# Side-chain changes in a minibinder against a cupin domain-containing protein

The surface covered by the binder lay on a cupin domain-containing protein from Eubacteriales. It ran across strands, loops and short helical stretches, with hydrophobic patches set among lysines and acidic residues. All structures and binding outcomes described here were computed, and none was measured.

The target sequence was: MSSFDIIYSKEIDEAFKIEKRQYLTGDLKIPQILNHINDNNVEIGISRYKDYGVEAPHYHTEVSEYHIILKGATKYVDISNGNEYNFKEGDFYIIRPNTIYVQKSLKGTEILFIKVPGKNDKVKSQITEKIKKWLEIWENKWD

The starting binder, of 63 residues, was: MTKEEKKKRRSELLDLIFELNDLDDPESPESVPGIIGAEDAKEILRAISRRRSKAMDELVKLS

Structure prediction before any mutation:
Amino acid sequence: MSSFDIIYSKEIDEAFKIEKRQYLTGDLKIPQILNHINDNNVEIGISRYKDYGVEAPHYHTEVSEYHIILKGATKYVDISNGNEYNFKEGDFYIIRPNTIYVQKSLKGTEILFIKVPGKNDKVKSQITEKIKKWLEIWENKWD
Amino acid sequence: MTKEEKKKRRSELLDLIFELNDLDDPESPESVPGIIGAEDAKEILRAISRRRSKAMDELVKLS
Repeated sequence: MSSFDIIYSKEIDEAFKIEKRQYLTGDLKIPQILNHINDNNVEIGISRYKDYGVEAPHYHTEVSEYHIILKGATKYVDISNGNEYNFKEGDFYIIRPNTIYVQKSLKGTEILFIKVPGKNDKVKSQITEKIKKWLEIWENKWD
Repeated sequence: MTKEEKKKRRSELLDLIFELNDLDDPESPESVPGIIGAEDAKEILRAISRRRSKAMDELVKLS
């Protein structure tokens, strides 16, 4: 019917006053305040950590997660191998399916994420004492 | 505060933050917006966000 499906930045900014994560496209089962563009193929969203952020350990069974850091910095641990990754403004990375990770982000960090396929296949993983210890460390240097 | 008290407090703050993350998770039908709808959840989401921010600030200060 229409040739353009649009969300203006002002609407996005208003929605971020309430929630730290806004989905721009996807097949959302739970409606959010921001009206998203319906799309069965790809889920696109933005996370804004106005304050510091932590994300619980989880993985996706089918989804690849594409990320670009718009502002700030974020750290990941791949739980299966213990590797730590540090990303900063301008970095791009892909998290492949069946990768268990935990994440923490500095205050002011903004991340655009893309999930392909656009489905909710997230599986929560156990929060172990080792993970909690890592999440409790907040040194200033995030090289 | 002793080192042991700080460690216990940091763990308690993380538990709280993860519970708050579960409560406002837009992908979860068990979250507040999942149960009562996003419009009715607005003020609760603001309160969750304020409490999470306070908890995160305290966690970082204790690190």

The binder's first helix lay against target V54, A56 and the helix bearing K132 and E136. The following loop reached target Y23 and N120, a short second helix sat near target I30, and the third helix ran from target I33 and I18 to D51 and Y52. Each design was made from, and compared with, the best so far, termed the incumbent.

## 1. Positions 18 and 34

With F to L at position 18 and G to A at position 34, the binder was predicted to bind more avidly than the starting design. F18, in the first helix, had rested on target V54, A56, I127 and L135, whereas leucine only grazed the first three. In the second helix, alanine settled against target I30, which glycine had scarcely reached. Binder E27 also gained a salt bridge to target K122. Alanine may have added hydrophobic contact and steadied its helix, but neither change was isolated. This design became the incumbent.

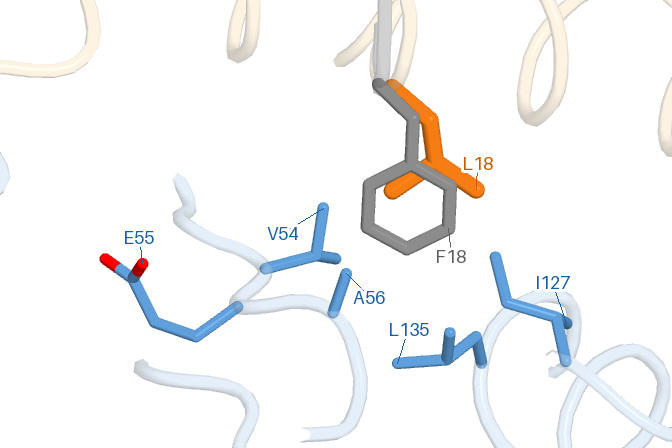
F to L at position 18 near target V54, A56, I127 and L135, with the old side chain gray, the new one orange and target residues blue. In every panel, a dashed line is a polar contact in that particular model; the text counts only contacts that most of the models share.

## 2. Position 38

The prediction for A to K at position 38 was reduced binding. Lysine kept this third-helix site's contacts with target P31, Q32 and I33 and added a hydrogen bond to target N35. A long, charged side chain may have been costly to accommodate so close to that loop, and alanine was retained.

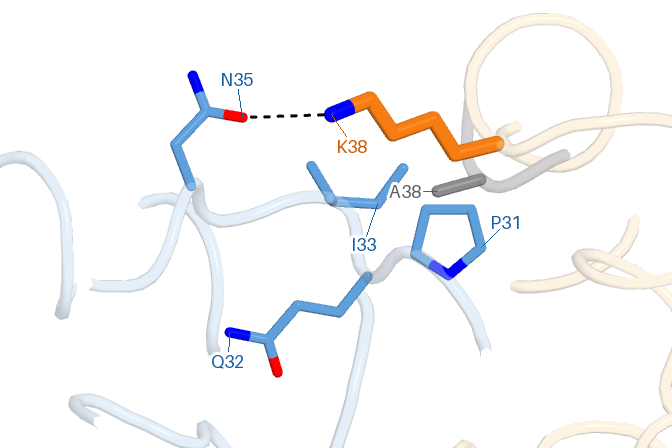
A to K at position 38, with target P31, Q32, I33 and N35.

## 3. Position 33

Following P to F at position 33, modelled binding was weaker. Proline, in the second helix, had brushed target E19 and P31; phenylalanine lay against target E19 and Q32, while binder E27 lost its salt bridge to target K122. A bulky ring was perhaps a poor match for these polar neighbours, and it was discarded.

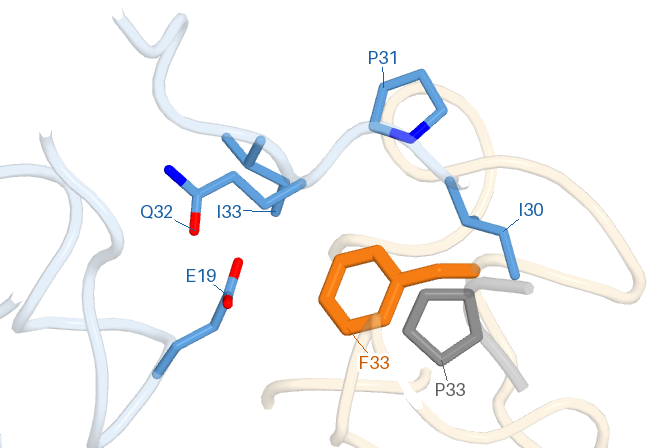
F in place of P at position 33, with target E19, P31 and Q32.

## 4. Position 46

As for R to K at position 46, the binder was expected to bind much like the incumbent. Both residues leaned from the third helix onto target I18, presumably through their aliphatic stems, which would make the charged tip less important. Arginine stayed.

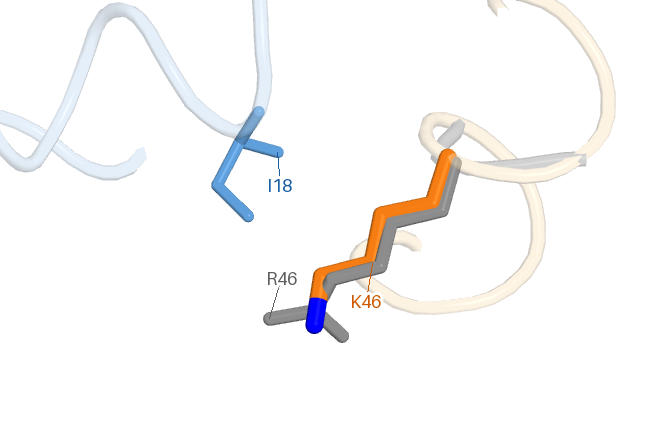
R to K at position 46, beside target I18.

## 5. Positions 27 and 59

The binder with E to Y at position 27 and L to A at position 59 was predicted to bind far less avidly. Loop residue E27 had formed salt bridges with target K115 and K122 and a backbone hydrogen bond to target N120. Tyrosine gave these up, lying against target Y23 and N120 and hydrogen-bonding to target E43. In the third helix, alanine kept leucine's contact with target W138 but lost E136. Removing an acid from between lysines was a plausible cause, though not separable from the other change. Neither was kept.

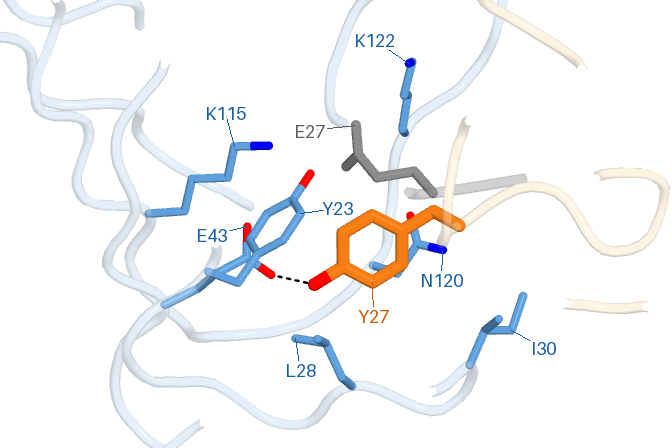
E to Y at position 27, with target Y23, E43, K115, N120 and K122.

## 6. Positions 33 and 38

Together, P to G at position 33 and A to P at position 38 had little predicted effect on binding. Glycine made no lasting contact, and proline sat on target P31, Q32 and I33 as alanine had. Set beside the earlier phenylalanine and lysine, this suggested that both sites tolerated compact residues more readily than large ones. The incumbent stood.

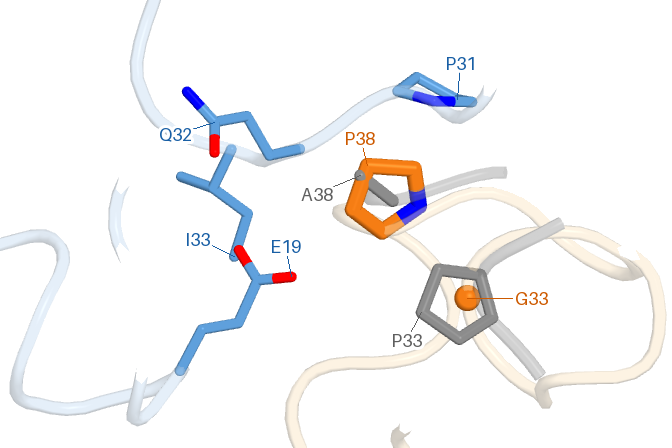
P to G at position 33 and A to P at position 38, with target E19, P31, Q32 and I33.

## 7. Position 22

Following D to E at position 22, computed binding was about as strong as before. Either acid, projecting from the first helix, formed a salt bridge with target K124, whose flexibility probably absorbed the difference in length. Aspartate was retained.

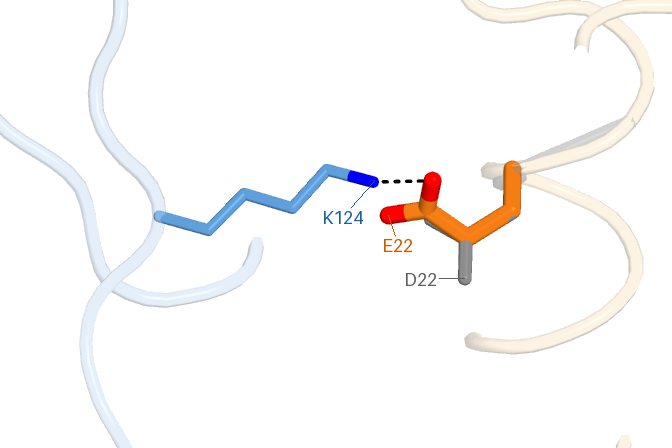
D to E at position 22, beside target K124.

## 8. Positions 33 and 39

For P to A at position 33 with E to D at position 39, predicted binding was about as tight as the incumbent's. Alanine skimmed target I30 and P31, and the shorter acid in the third helix lost glutamate's glancing contact with target I33. Both sites appeared peripheral, and neither change was adopted.

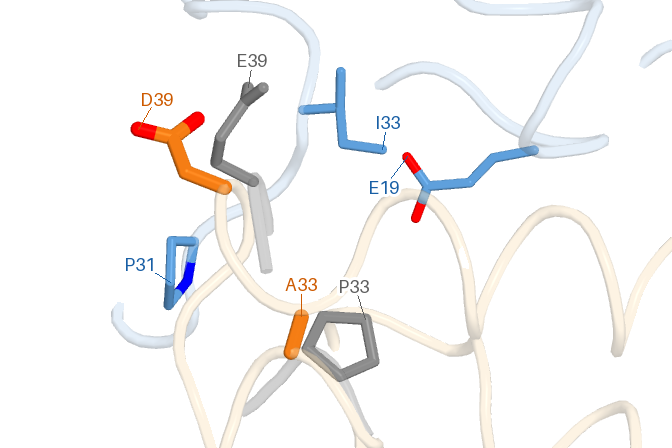
P to A at position 33 and E to D at position 39, with target E19, P31 and I33.

## 9. Positions 21 and 28

The binder with N to E at position 21 and S to Y at position 28 was expected to bind less avidly. N21, in the first helix, had hydrogen-bonded to the backbone of target V54. Glutamate, which lacks the amide donor, instead paired with target K20 and approached the like-charged target E55. In the loop, tyrosine lay on target K124, whereas serine had grazed target I30. The lost hydrogen bond and added repulsion may have outweighed the new contacts, and the pair was dropped.

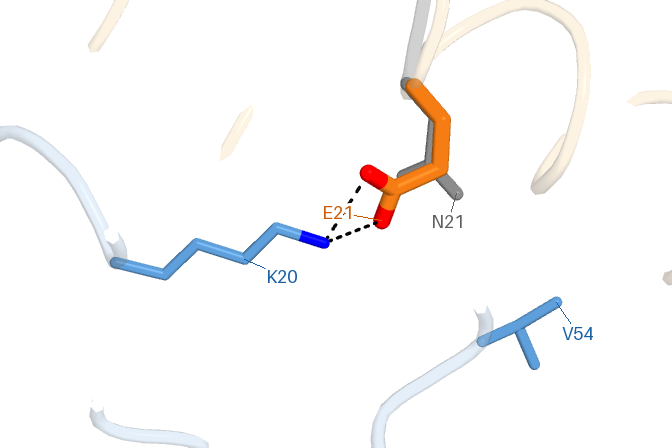
N to E at position 21, with target K20 and V54.

## 10. Positions 25 and 49

The prediction for D to N at position 25 with S to L at position 49 was essentially unaltered binding. Neutralizing the loop aspartate removed its salt bridge to target K122, while leucine in the third helix reached target I18, where serine had made no stable contact. The effects may have cancelled, or both may have been small. The incumbent remained.

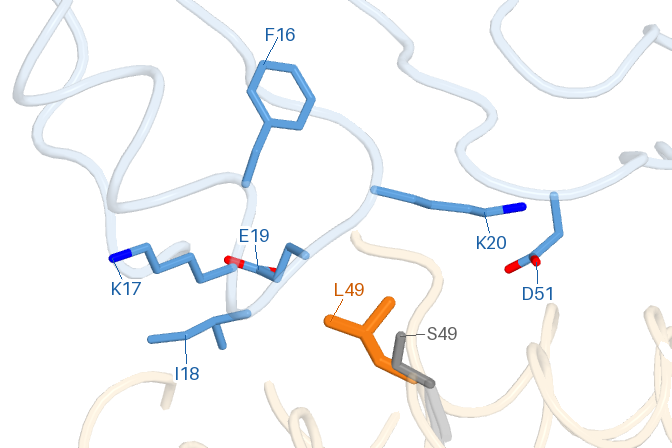
S to L at position 49, with target I18 and its neighbours K17, E19 and K20.

## 11. Position 26

Following P to V at position 26, modelled binding stayed at about the same strength. Proline had rested on target R21 and Y23; valine kept Y23 and exchanged R21 for Q32. Either small nonpolar residue seemed adequate in this loop, and proline stayed.

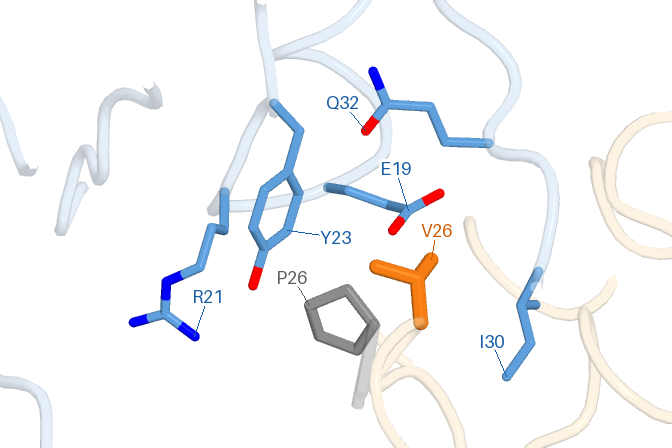
P to V at position 26, with target R21, Y23 and Q32.

## 12. Position 28

As for S to N at position 28, the binder was predicted to bind much like the incumbent. Both small polar residues only brushed target I30, so the exchange probably mattered little to the interface. It was not kept.

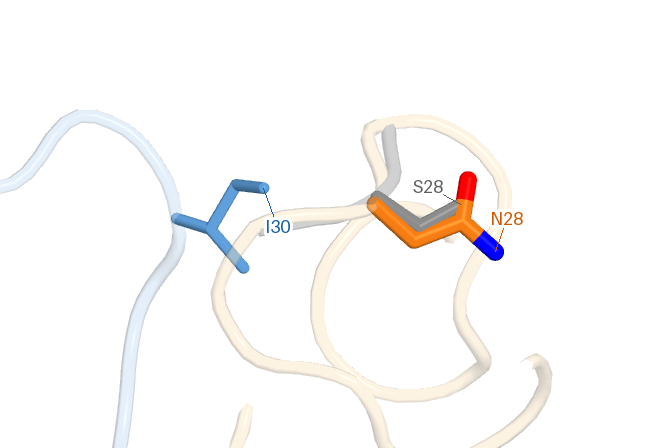
S to N at position 28, beside target I30.

## 13. Positions 17 and 31

The binder with I to V at position 17 and S to E at position 31 was expected to bind less avidly. Valine in the first helix grazed target V54, where isoleucine had made no persistent contact, and the loop's light touch moved from target I30 to K29. These marginal contacts explained little, but the binder also shifted on the target, and its E27 lost hold of target N120. Both changes were rejected.

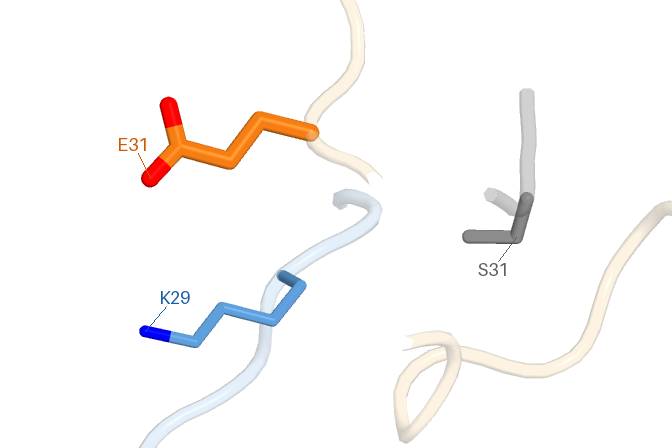
S to E at position 31 near target K29, with the old binder superimposed on the new pose.

## 14. Positions 14 and 25

Combining L to W at position 14 with D to L at position 25 greatly reduced predicted binding. Tryptophan kept the first-helix contacts with target K132, L135 and E136, added target Y52, V54 and W142, and hydrogen-bonded to E136. The binder shifted, however, and the salt bridges from its positions 22 and 25 to target K124 and K122 disappeared. Since losing the charge at 25 had been tolerated earlier, the large ring may have displaced the helix, although leucine could also have contributed. The incumbent stood.

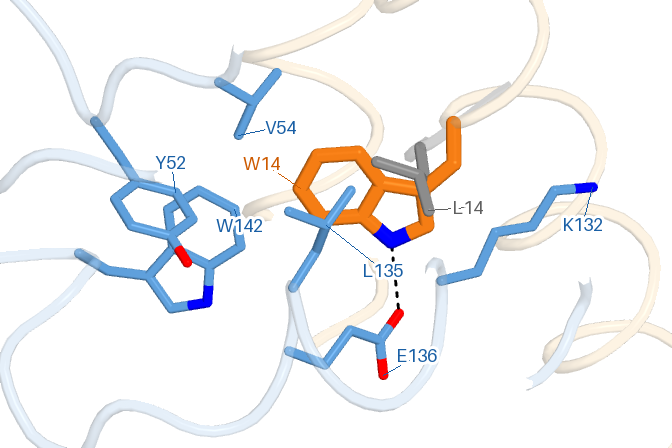
L to W at position 14, with target Y52, V54, K132, L135, E136 and W142.

## 15. Positions 18 and 63

Following L to P at position 18 and S to V at position 63, computed binding was much weaker. Proline rested on target A56 alone, and as a residue within a helix it would have disrupted backbone hydrogen bonding. The terminal serine had hydrogen-bonded to the backbone of target E136 and W138, whereas valine kept only the contact with target I137. Either change could have been responsible, and neither was retained.

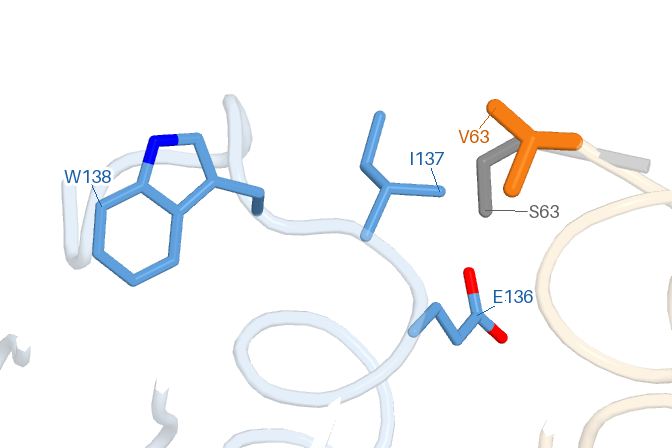
S to V at position 63, with target E136, I137 and W138.

## 16. Positions 11 and 14

For S to Y at position 11 with L to V at position 14, binding was predicted to be about as tight as before. Tyrosine replaced serine's hydrogen bond to target K132 with one to E129 and spread over target E129, K132, K133 and E136. The smaller valine lost target K132 but kept L135 and E136. The broader contact brought no evident net benefit, and the incumbent remained.

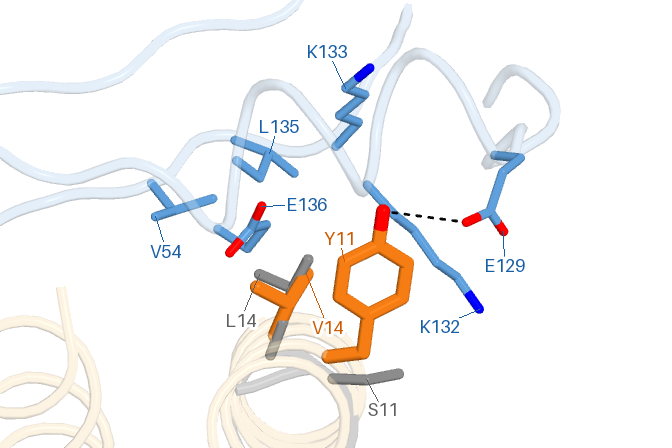
S to Y at position 11 and L to V at position 14, with target E129, K132, K133, L135 and E136.

## 17. Positions 45 and 49

The binder with L to Y at position 45 and S to A at position 49 was expected to bind far less avidly. L45, in the third helix, had covered target I18 and E19. Tyrosine lay on target E19 and I33 instead, and alanine only skimmed I18. Because position 49 had accepted leucine, poorer hydrophobic packing at 45 seemed the likelier cause, though it was not tested alone. Both were discarded.

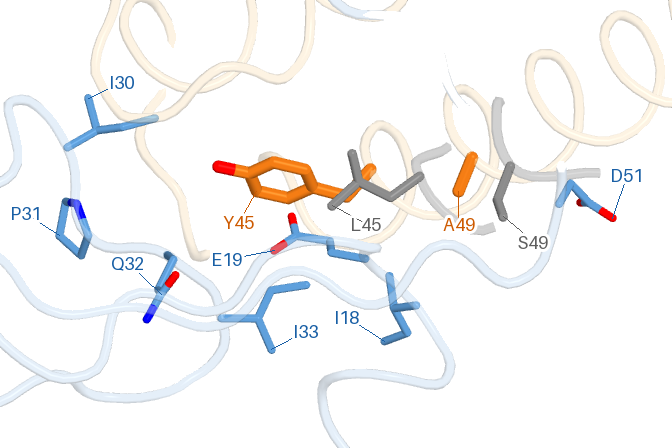
L to Y at position 45 and S to A at position 49, with target I18, E19 and I33.

## 18. Positions 18 and 37

The prediction for L to Y at position 18 with G to T at position 37 was sharply reduced binding. Tyrosine pressed on target A56, I127 and L135, bringing a hydroxyl to a nonpolar patch. Threonine lost the loop glycine's slight contact with target P31, and binder A34 left target I30. An ill-suited ring or a distorted turn could each have accounted for the loss, and neither change was kept.

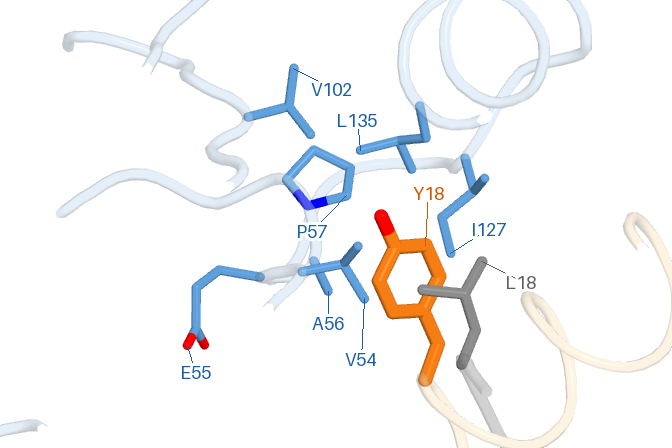
L to Y at position 18, with target V54, A56, I127 and L135.

## 19. Position 57

Following D to Q at position 57, modelled binding was stronger. The third-helix aspartate had formed a salt bridge with target K107, but in the starting design it had also lain close to the like-charged target D51. Glutamine gave up the salt bridge and hydrogen-bonded to D51, suggesting that a neutral donor suited this neighbourhood better than an acid. This design became the incumbent.

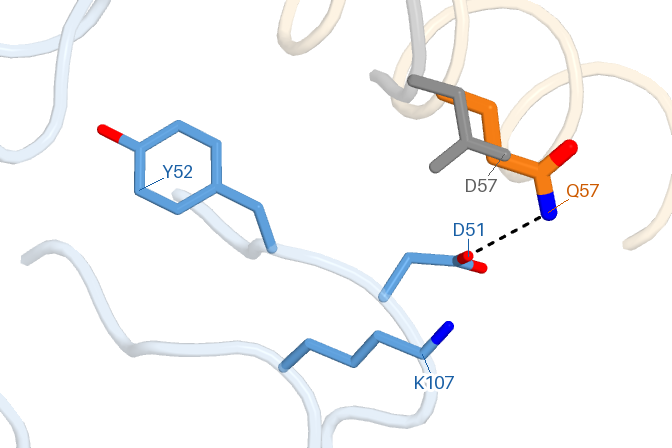
D to Q at position 57, with target D51, Y52 and K107.

## The resulting binder and the target's preferences

The best design carried F to L at position 18, G to A at position 34 and D to Q at position 57. It was predicted to bind far better than the starting binder, with a confidently modelled interface.

Its sequence was: MTKEEKKKRRSELLDLILELNDLDDPESPESVPAIIGAEDAKEILRAISRRRSKAMQELVKLS

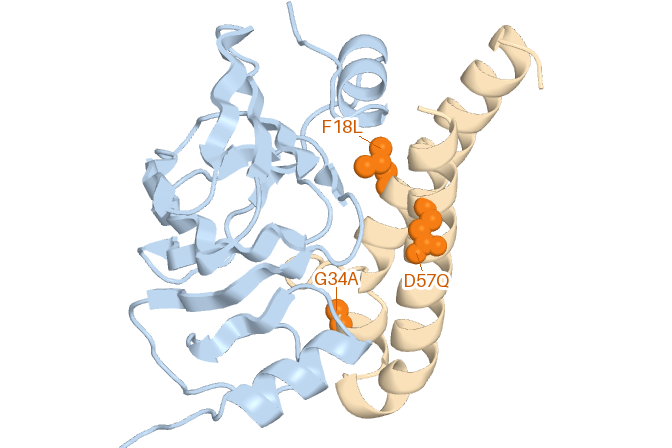
The final complex, with the target pale blue, the binder pale orange and side chains differing from the start as orange spheres.

The predictions favored moderately sized aliphatic residues on the target's hydrophobic patches: binder L14 against V54 and L135, L18 against A56 and I127, and L45 against I18. Compact residues suited binder positions 34 and 38, along the target's I30 to I33 loop, while binder M56 and V60 covered target Y52.

Around these patches, the favored design placed acids at binder positions 15, 22, 25 and 27, opposite target K132, K124, K122 and K115 respectively, although the charge at 25 appeared dispensable. Binder R10 paired with target E136. Neutral amides served at binder position 21, against the backbone of target V54, and at 57, against target D51.

The predictions argued against phenylalanine at binder position 33, lysine at 38 and aspartate at 57. Less certainly, because the evidence came from paired changes, they disfavored large aromatics at 14, 18, 27 and 45, proline at 18 and glutamate at 21. Overall, they favored matching size and charge to each site over simply enlarging the contact surface.